Substitutions in an antibody Fv designed against a GATA-type domain-containing protein from Pleosporales

Target sequence: MASESHQHSKEPSNPNASESPFKVTMQYDPQGEWTLHRLESATSFGCGQCNKQKKAKLVATRHGQWDDLCCNGCYGLLLSKGK

Starting Fv, with VH and VL each numbered sequentially: VH: QVQLQQSAAELARPGASVKMSCKASGYTFIIYAMHWIKQRPGQGLEWIGYIDPGAGETEYNQKFRDKTTLTADKSSSTAYMQLSSLTSEDSAVYYCARDIDDYSGDFYWGQGTLVTVSA VL: QAVVTQESALTTSPGETVTLTCRSSTGAVTEDNGANWVQEKPDHLFTGLIGGTDDRVPGVPARFSGSLIGDKAALTITGAQTEDEAIYFCALWYESYWVFGGGTKLTVL

This is the structural model for those sequences.
């Protein structure tokens, strides 16, 4: 019986990922549909989850898409709720 | 509630090494950088560096690059700082502090670890 | 290397408004410096107050506010309380490292 992998690739090999509009210095291991990124500098963006304007180095994308961003606080909450 | 619990005070001889810990609770450990700060008596605060525990990324103040090693254990939500080749200049209180580079700003400080280097 | 300068001491009275400042040796302080304000009380009790120039940490009293004033970052305490007597540090980010100011001892009489 062939064993099934418990993990799928979560790396930049996602063919549906959009190109980042910001300079990313580090990408964290994906957690479900979310990927946390570290940006080169603190960057202004709107968080689609809490609807607050943020200026931060950490931002999460959903399904590799940069059109609906999530701040690190909301990312943490979403991960804890999904468990 | 966010808590950073630091390890007990250290008494060491010149030339030795010490490793201190900062156990985090009350938040998702991997999504905030952990910073380390030095405070000597009558001196201000000096930023030592940070570790991003999610990716293991570190950054050091160049003054401390050859003195310090920052590590983290994601499974125990614990950050570590090792000081090497101790001298009397290393006698200080050392703090861990969560993520002062997040401009929406949750700055939670540990209680400090006193290091005394004495011949 | 950058130097961050604060008033060494300030005195105020309960109910008064006091402003502490934070100056950079490299020029005007901007939003990119992410000015942070931290309170130290006895014995080595550090509490973050303000991050990102003007973002109040949750749970910090509303009398604390951060801003940029002229070329400096500023912490304003509107209606100072006796429990606000403390040392206040600012820190500025310079793209890859933080620099702390020397701290301002605030006395409330």
């Amino acid at each position: 019986m062939a064993s099934e992998s418990h993990q799928h690739s979560k790396e930049p090999s996602n063919p549906n990922a959009s190109e980042s509009p910001f300079k990313v210095t580090m990408q964290y291991d994906p957690q479900g549909e979310w990927t946390l990124h570290r940006l080169e500098s603190a960057t202004s963006f709107g968080c689609g989850q809490c609807n607050k304007q943020k200026k931060a180095k950490l931002v999460a994308t959903r399904h590799g898409q940069w059109d609906d961003l999530c701040c690190n606080g909301c990312y943490g909450l979403l991960l804890s709720k999904g468990k | 509630q966010v808590q950073l619990q630091q390890s007990a005070a250290e008494l060491a001889r010149p030339g030795a090494s010490v490793k201190m810990s900062c156990k985090a609770s009350g938040y998702t450990f991997i999504i905030y950088a952990m910073h380390w700060i030095k405070q000597r008596p009558g001196q201000g605060l000096e930023w030592i560096g940070y570790i991003d525990p999610g990716a293991g990324e570190t950054e050091y103040n160049q003054k401390f690059r050859d003195k310090t090693t920052l590590t983290a254990d994601k499974s125990s939500s614990t950050a570590y700082m090792q000081l090497s080749s101790l001298t009397s200049e290393d006698s200080a209180v050392y703090y861990c502090a969560r993520d002062i580079d997040d401009y929406s700003g949750d700055f939670y400080w540990g209680q400090g670890t006193l290091v005394t280097v004495s011949a | 290397q950058a130097v961050v300068t604060q008033e060494s001491a300030l005195t105020t009275s309960p109910g008064e408004t006091v402003t502490l400042t934070c100056r950079s040796s490299t020029g005007a302080v901007t939003e990119d410096n992410g000015a942070n304000w931290v309170q130290e009380k006895p014995d080595h009790l550090f509490t973050g107050l303000i991050g990102g120039t003007d973002d109040r940490v949750p749970g910090v009293p509303a009398r604390f506010s951060g801003s940029l004033i002229g070329d400096k970052a500023a912490l304003t305490i509107t209606g100072a309380q006796t429990e606000d007597e403390a040392i206040y540090f600012c820190a500025l980010w310079y793209e890859s490292y933080w620099v702390f100011g020397g701290g301002t001892k605030l006395t409330v009489l």

All structures and binding effects described here were predicted by computation, and none was measured.

1. VH Y50S left predicted affinity about the same as that of the starting design. In CDR-H2, the tyrosine had formed a hydrogen bond with target R38, whereas the much shorter serine made no lasting contact, and the Fv shifted on the target. The bond appeared dispensable, perhaps because R38 had several acidic VH partners in the starting model. Y50 was retained.

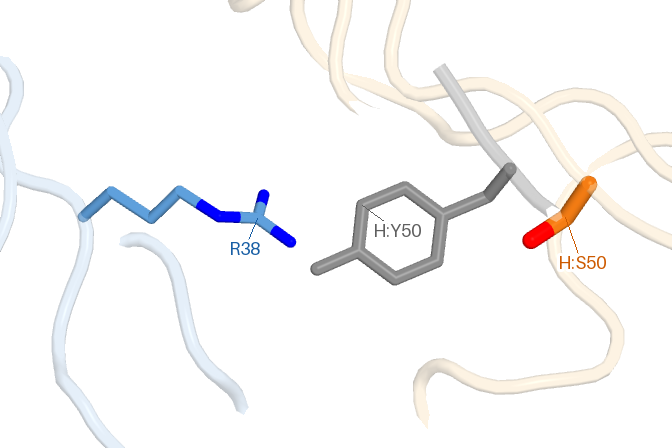
VH Y50S is shown near target R38, with the old side chain in gray, the new one in orange and target residues in blue. Dashes in these pictures mark polar contacts in a single prediction; the text goes by what most predictions agree on, which may be fewer bonds.

2. VH Y32F was predicted to bind better than the starting design. The tyrosine, in CDR-H1, had rested against target N72. The phenylalanine only grazed target N72 and G73, and the Fv again changed position. Removing the hydroxyl may have let the ring settle differently beside this helix, but such light contacts did not explain the gain. This variant became the best design so far.

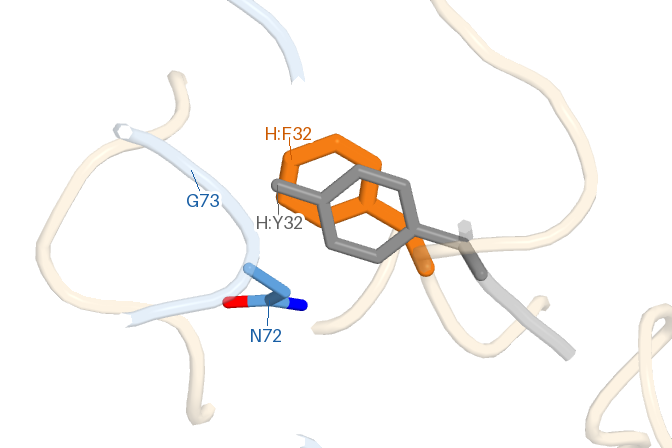
VH Y32F is shown with target N72 and G73.

3. With VH E57R, predicted affinity decreased. The glutamate, in CDR-H2, had formed salt bridges with target R38 and K57, and with arginine in its place the Fv could not be placed reliably on the target. Reversing the charge probably turned attraction to these two basic residues into repulsion. E57 was kept.

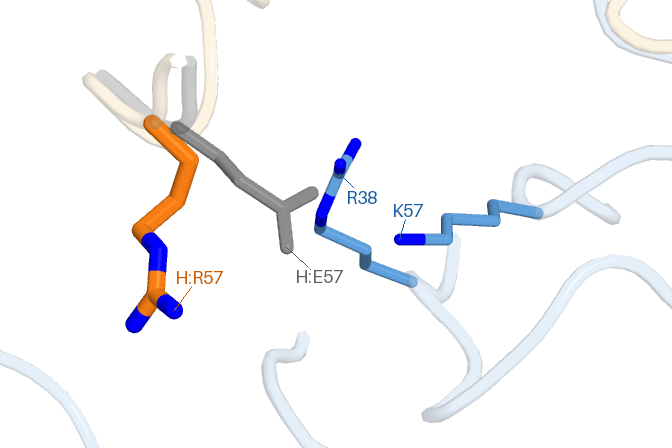
VH E57R is shown with target R38 and K57, with the variant laid onto the earlier design's pose.

4. VH Y103N performed about as well in silico as the best design so far. The CDR-H3 tyrosine had lain against target K54, while the asparagine just brushed target K55. Losing the ring at little apparent cost suggested that this position did not need an aromatic side chain. The substitution was not carried forward.

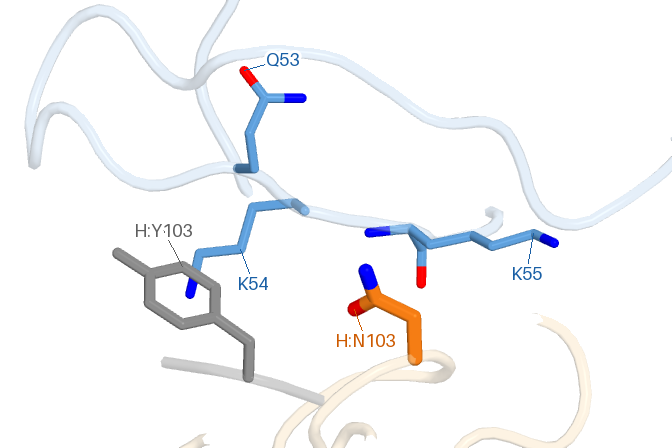
VH Y103N is shown with target Q53, K54 and K55, with the old binder laid onto the new pose.

5. VH G54F was predicted to bind worse. The glycine, in CDR-H2, had been in slight contact with target M26 and Y28, but the variant yielded no dependable model of the complex. There may have been too little room for a ring, or the loop may have needed a backbone conformation that glycine adopts more easily than other residues. G54 stayed.

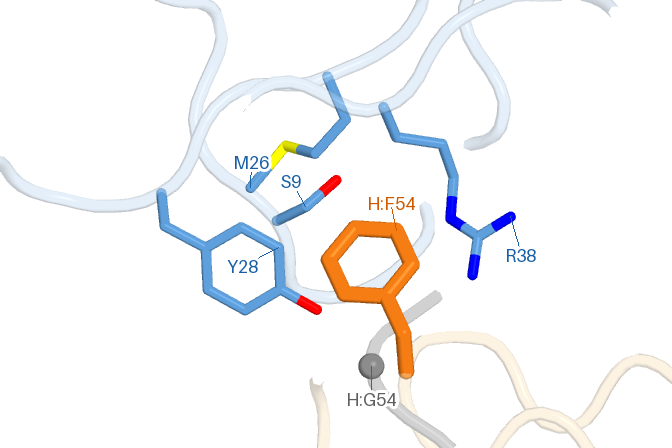
VH G54F is shown with target S9, M26, Y28 and R38.

6. VH A55E underperformed the best design so far in silico. The alanine's methyl group had sat against target R38, and with glutamate the binding arrangement became uncertain. An acid beside an arginine can be favorable, but here the longer side chain may have crowded a close fit or repelled the nearby VH acids D52 and E57. The alanine was retained.

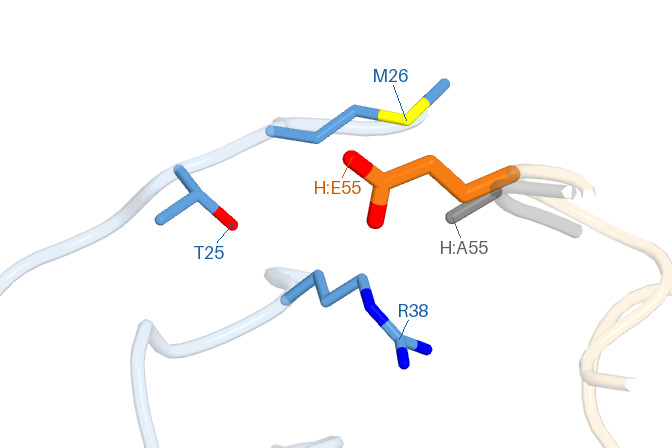
VH A55E is shown with target T25, M26 and R38.

7. Predicted affinity increased with VH Y103S. Where the tyrosine had contacted target K54, the serine fitted against both K54 and K55, and the neighboring VH D102 gained a hydrogen bond from its backbone to target N72. A small polar residue may have allowed CDR-H3 to seat more closely. Since asparagine had brought no gain, removing the ring was apparently not enough by itself. The variant, carrying VH F32 and S103, became the best design so far.

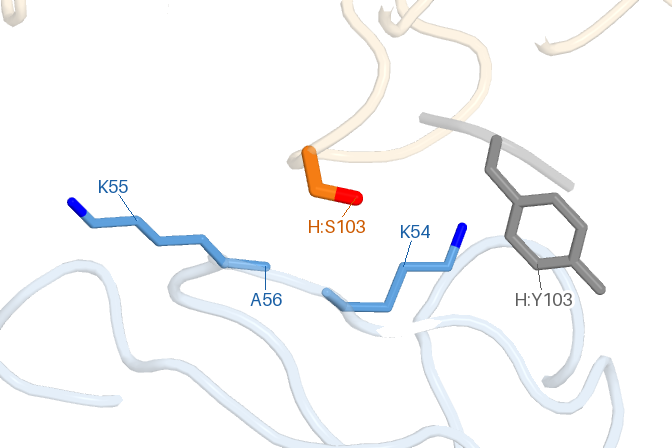
VH Y103S is shown with target K54, K55 and A56, with the old binder laid onto the new pose.

8. VH D106S + VL Y97S was predicted to bind far better. Neither position, in CDR-H3 and CDR-L3 respectively, had a persistent target contact before or after the change. Elsewhere, VH S103 gained a hydrogen bond to the backbone of target K55. The effect was therefore probably indirect, perhaps an adjustment of the loops that improved the placement of CDR-H3. Neither substitution was tested alone, so their contributions could not be separated. Both were carried forward in what was now the best design so far.

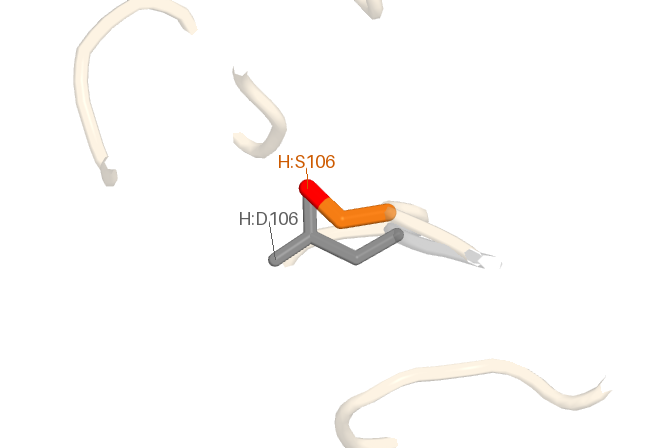
VH D106S is shown, with no target residue close enough to be drawn.

9. VH G56T made little difference to predicted affinity. Neither glycine nor threonine engaged the target consistently at this CDR-H2 position. Unlike the substitutions at VH 54 and 55, this one added a side chain away from the contact surface, which may be why it was tolerated. It was not adopted.

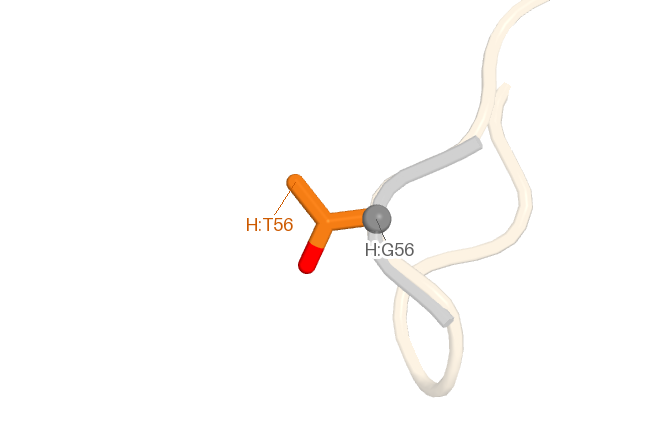
VH G56T is shown, with no target residue near enough to appear.

10. With VH G54M + VH D102I, predicted affinity decreased sharply. G54 had lightly touched target M26 and Y28. D102, in CDR-H3, had nestled against target A56 and L58, formed hydrogen bonds to the backbone of target K57 and L58, and bonded through its own backbone to target N72. No convincing complex emerged for the variant. Isoleucine cannot make side-chain hydrogen bonds, and methionine added bulk where phenylalanine had already been unfavorable, so either or both could have been responsible. Both were discarded.

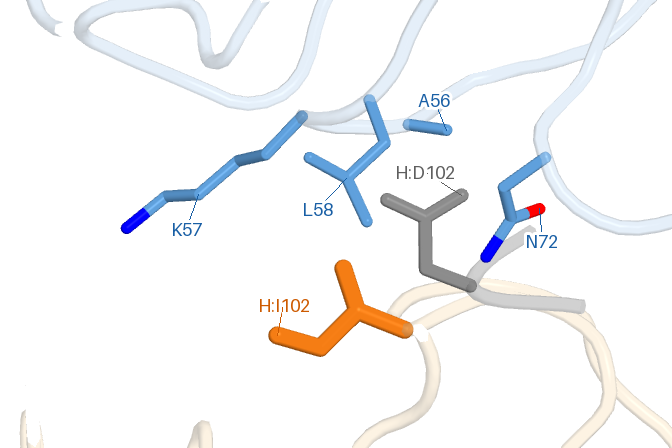
VH D102I is shown with target A56, K57, L58 and N72.

11. VH D102Y was predicted to bind far worse than the best design so far. The aspartate's network with target A56, K57, L58 and N72 gave way to a complex whose geometry could not be trusted. A short carboxylate is well suited to accepting hydrogen bonds from backbone NH groups, and tyrosine was probably too large to take its place. This single substitution showed that changing D102 was enough to cause a large predicted loss. The aspartate was kept.

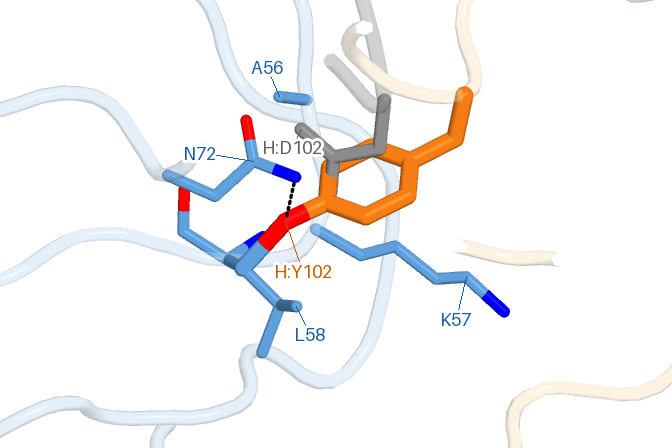
VH D102Y is shown with target A56, K57, L58 and N72.

12. VH D52N + VH A55K underperformed by a wide margin in silico. D52 had formed a salt bridge with target R38, and A55 had lain against the same arginine. The variant had no well-defined position on the target. Together the substitutions removed a negative charge and added a positive one beside R38, a plausible cause, although their separate effects were unknown. Because glutamate had also been unfavorable at VH 55, size may have mattered there whatever the charge. Neither substitution was retained.

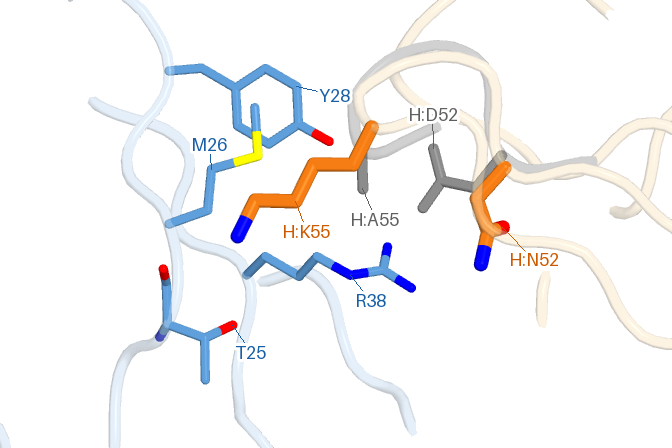
VH D52N + VH A55K is shown with target T25, M26, Y28 and R38, with the variant laid onto the earlier design's pose.

13. Predicted affinity was essentially unchanged by VL S96G. This CDR-L3 position made no sustained contact with the target as either serine or glycine, so there was no direct interaction to lose. The best design so far kept its serine.

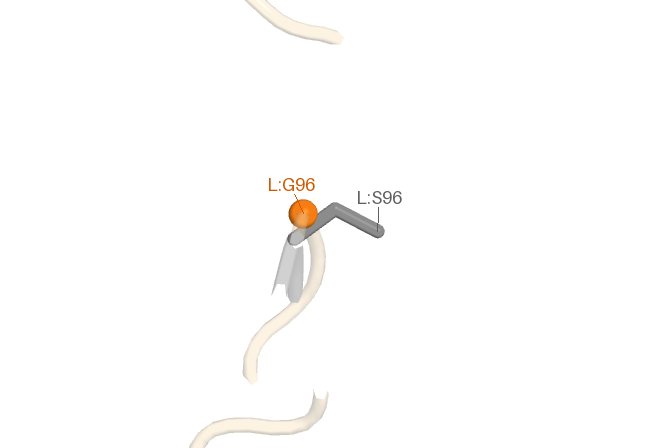
VL S96G is shown, with no target residue within drawing range.

14. VH I31F was predicted to bind much worse. The CDR-H1 isoleucine had fitted against target L36 and Y75, with its backbone hydrogen bonded to target N72. Phenylalanine preserved these contacts and also reached target H6, Y28 and L79, while VL D55 gained a salt bridge with target K54. However, VH T28 lost its contact with target L79, and VL D32 lost its salt bridge with target K55. The larger ring may have displaced the Fv, so that broader local contact came at the expense of the overall fit. I31 was kept.

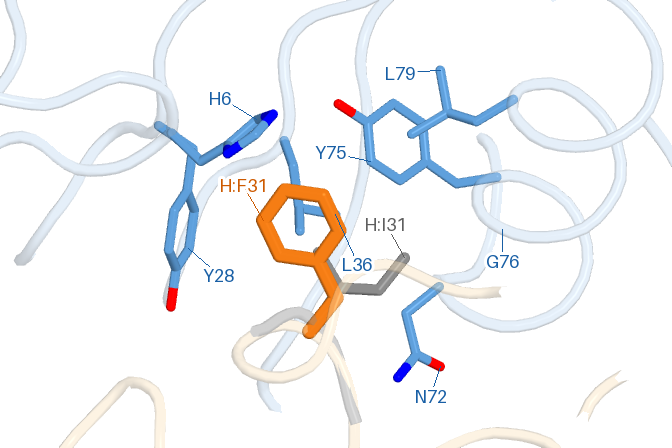
VH I31F is shown with target H6, Y28, L36, N72, Y75, G76 and L79.

15. VH S103F caused a large decrease in predicted affinity. Serine had contacted target K54 and hydrogen bonded to the backbone of target K55, whereas phenylalanine leaned on target A56 instead. VH E57 gained packing against target R38, but the contacts of VH T28 with target L79 and VH F32 with target N72 disappeared, as did the salt bridge from VL D32 to target K55. Taken with the tyrosine and asparagine results, this suggested that the site preferred a very small hydrogen-bonding side chain and was poorly suited to a nonpolar ring. The serine remained.

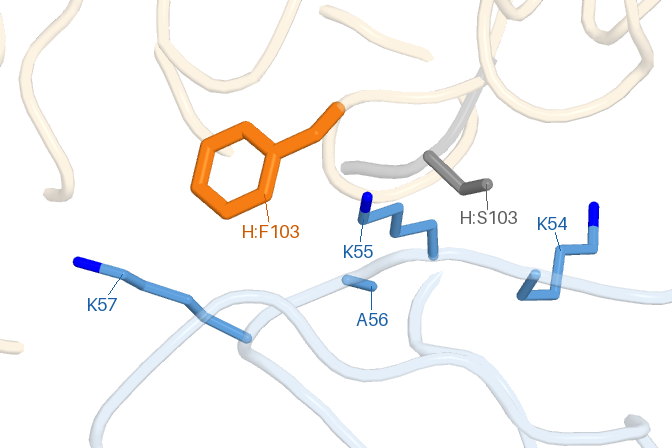
VH S103F is shown with target K54, K55, A56 and K57.

The best design overall was variant 8, which carried VH Y32F + VH Y103S + VH D106S + VL Y97S. It was predicted to bind far better than the starting design, and its interface was modelled with confidence.

Final Fv: VH: QVQLQQSAAELARPGASVKMSCKASGYTFIIFAMHWIKQRPGQGLEWIGYIDPGAGETEYNQKFRDKTTLTADKSSSTAYMQLSSLTSEDSAVYYCARDIDDSSGSFYWGQGTLVTVSA VL: QAVVTQESALTTSPGETVTLTCRSSTGAVTEDNGANWVQEKPDHLFTGLIGGTDDRVPGVPARFSGSLIGDKAALTITGAQTEDEAIYFCALWYESSWVFGGGTKLTVL

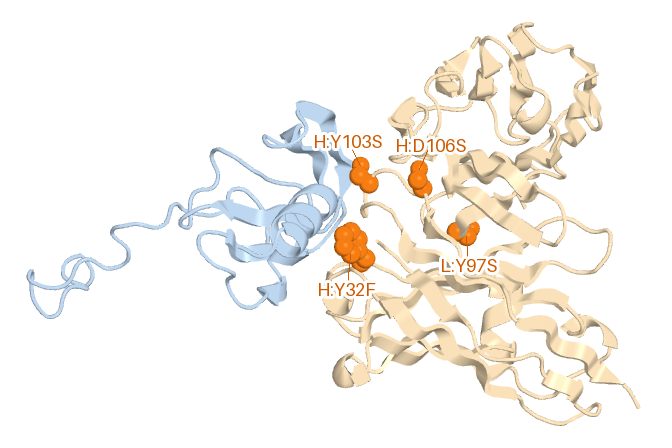
The whole final complex is shown with the target in pale blue, the binder in pale orange and the side chains that differ from the start as orange spheres.

For this target, the predictions favored a short acid at VH 102 and a small polar residue at VH 103 to engage the backbone of the target segment from K55 to L58. Beside the target helix running from N72 to L79, they favored isoleucine at VH 31 and phenylalanine at VH 32. Around target R38, they favored keeping the acids VH D52 and E57, together with the small residues G54 and A55, although D52 was never changed alone.

In the final model, VH D101, VL D32 and VL D55 formed salt bridges with target K54, K55 and K52, respectively, while VH T28 contacted target L79 and VH I30 contacted target Y28. These binder positions were not varied, so their importance was untested. Away from the contact surface, the predictions favored serines at VH 106 and VL 97 as a pair. They argued against positive charge near target R38, larger side chains at VH 54 and 55, replacement of VH D102 with a bulky residue, and phenylalanine at VH 31 or 103.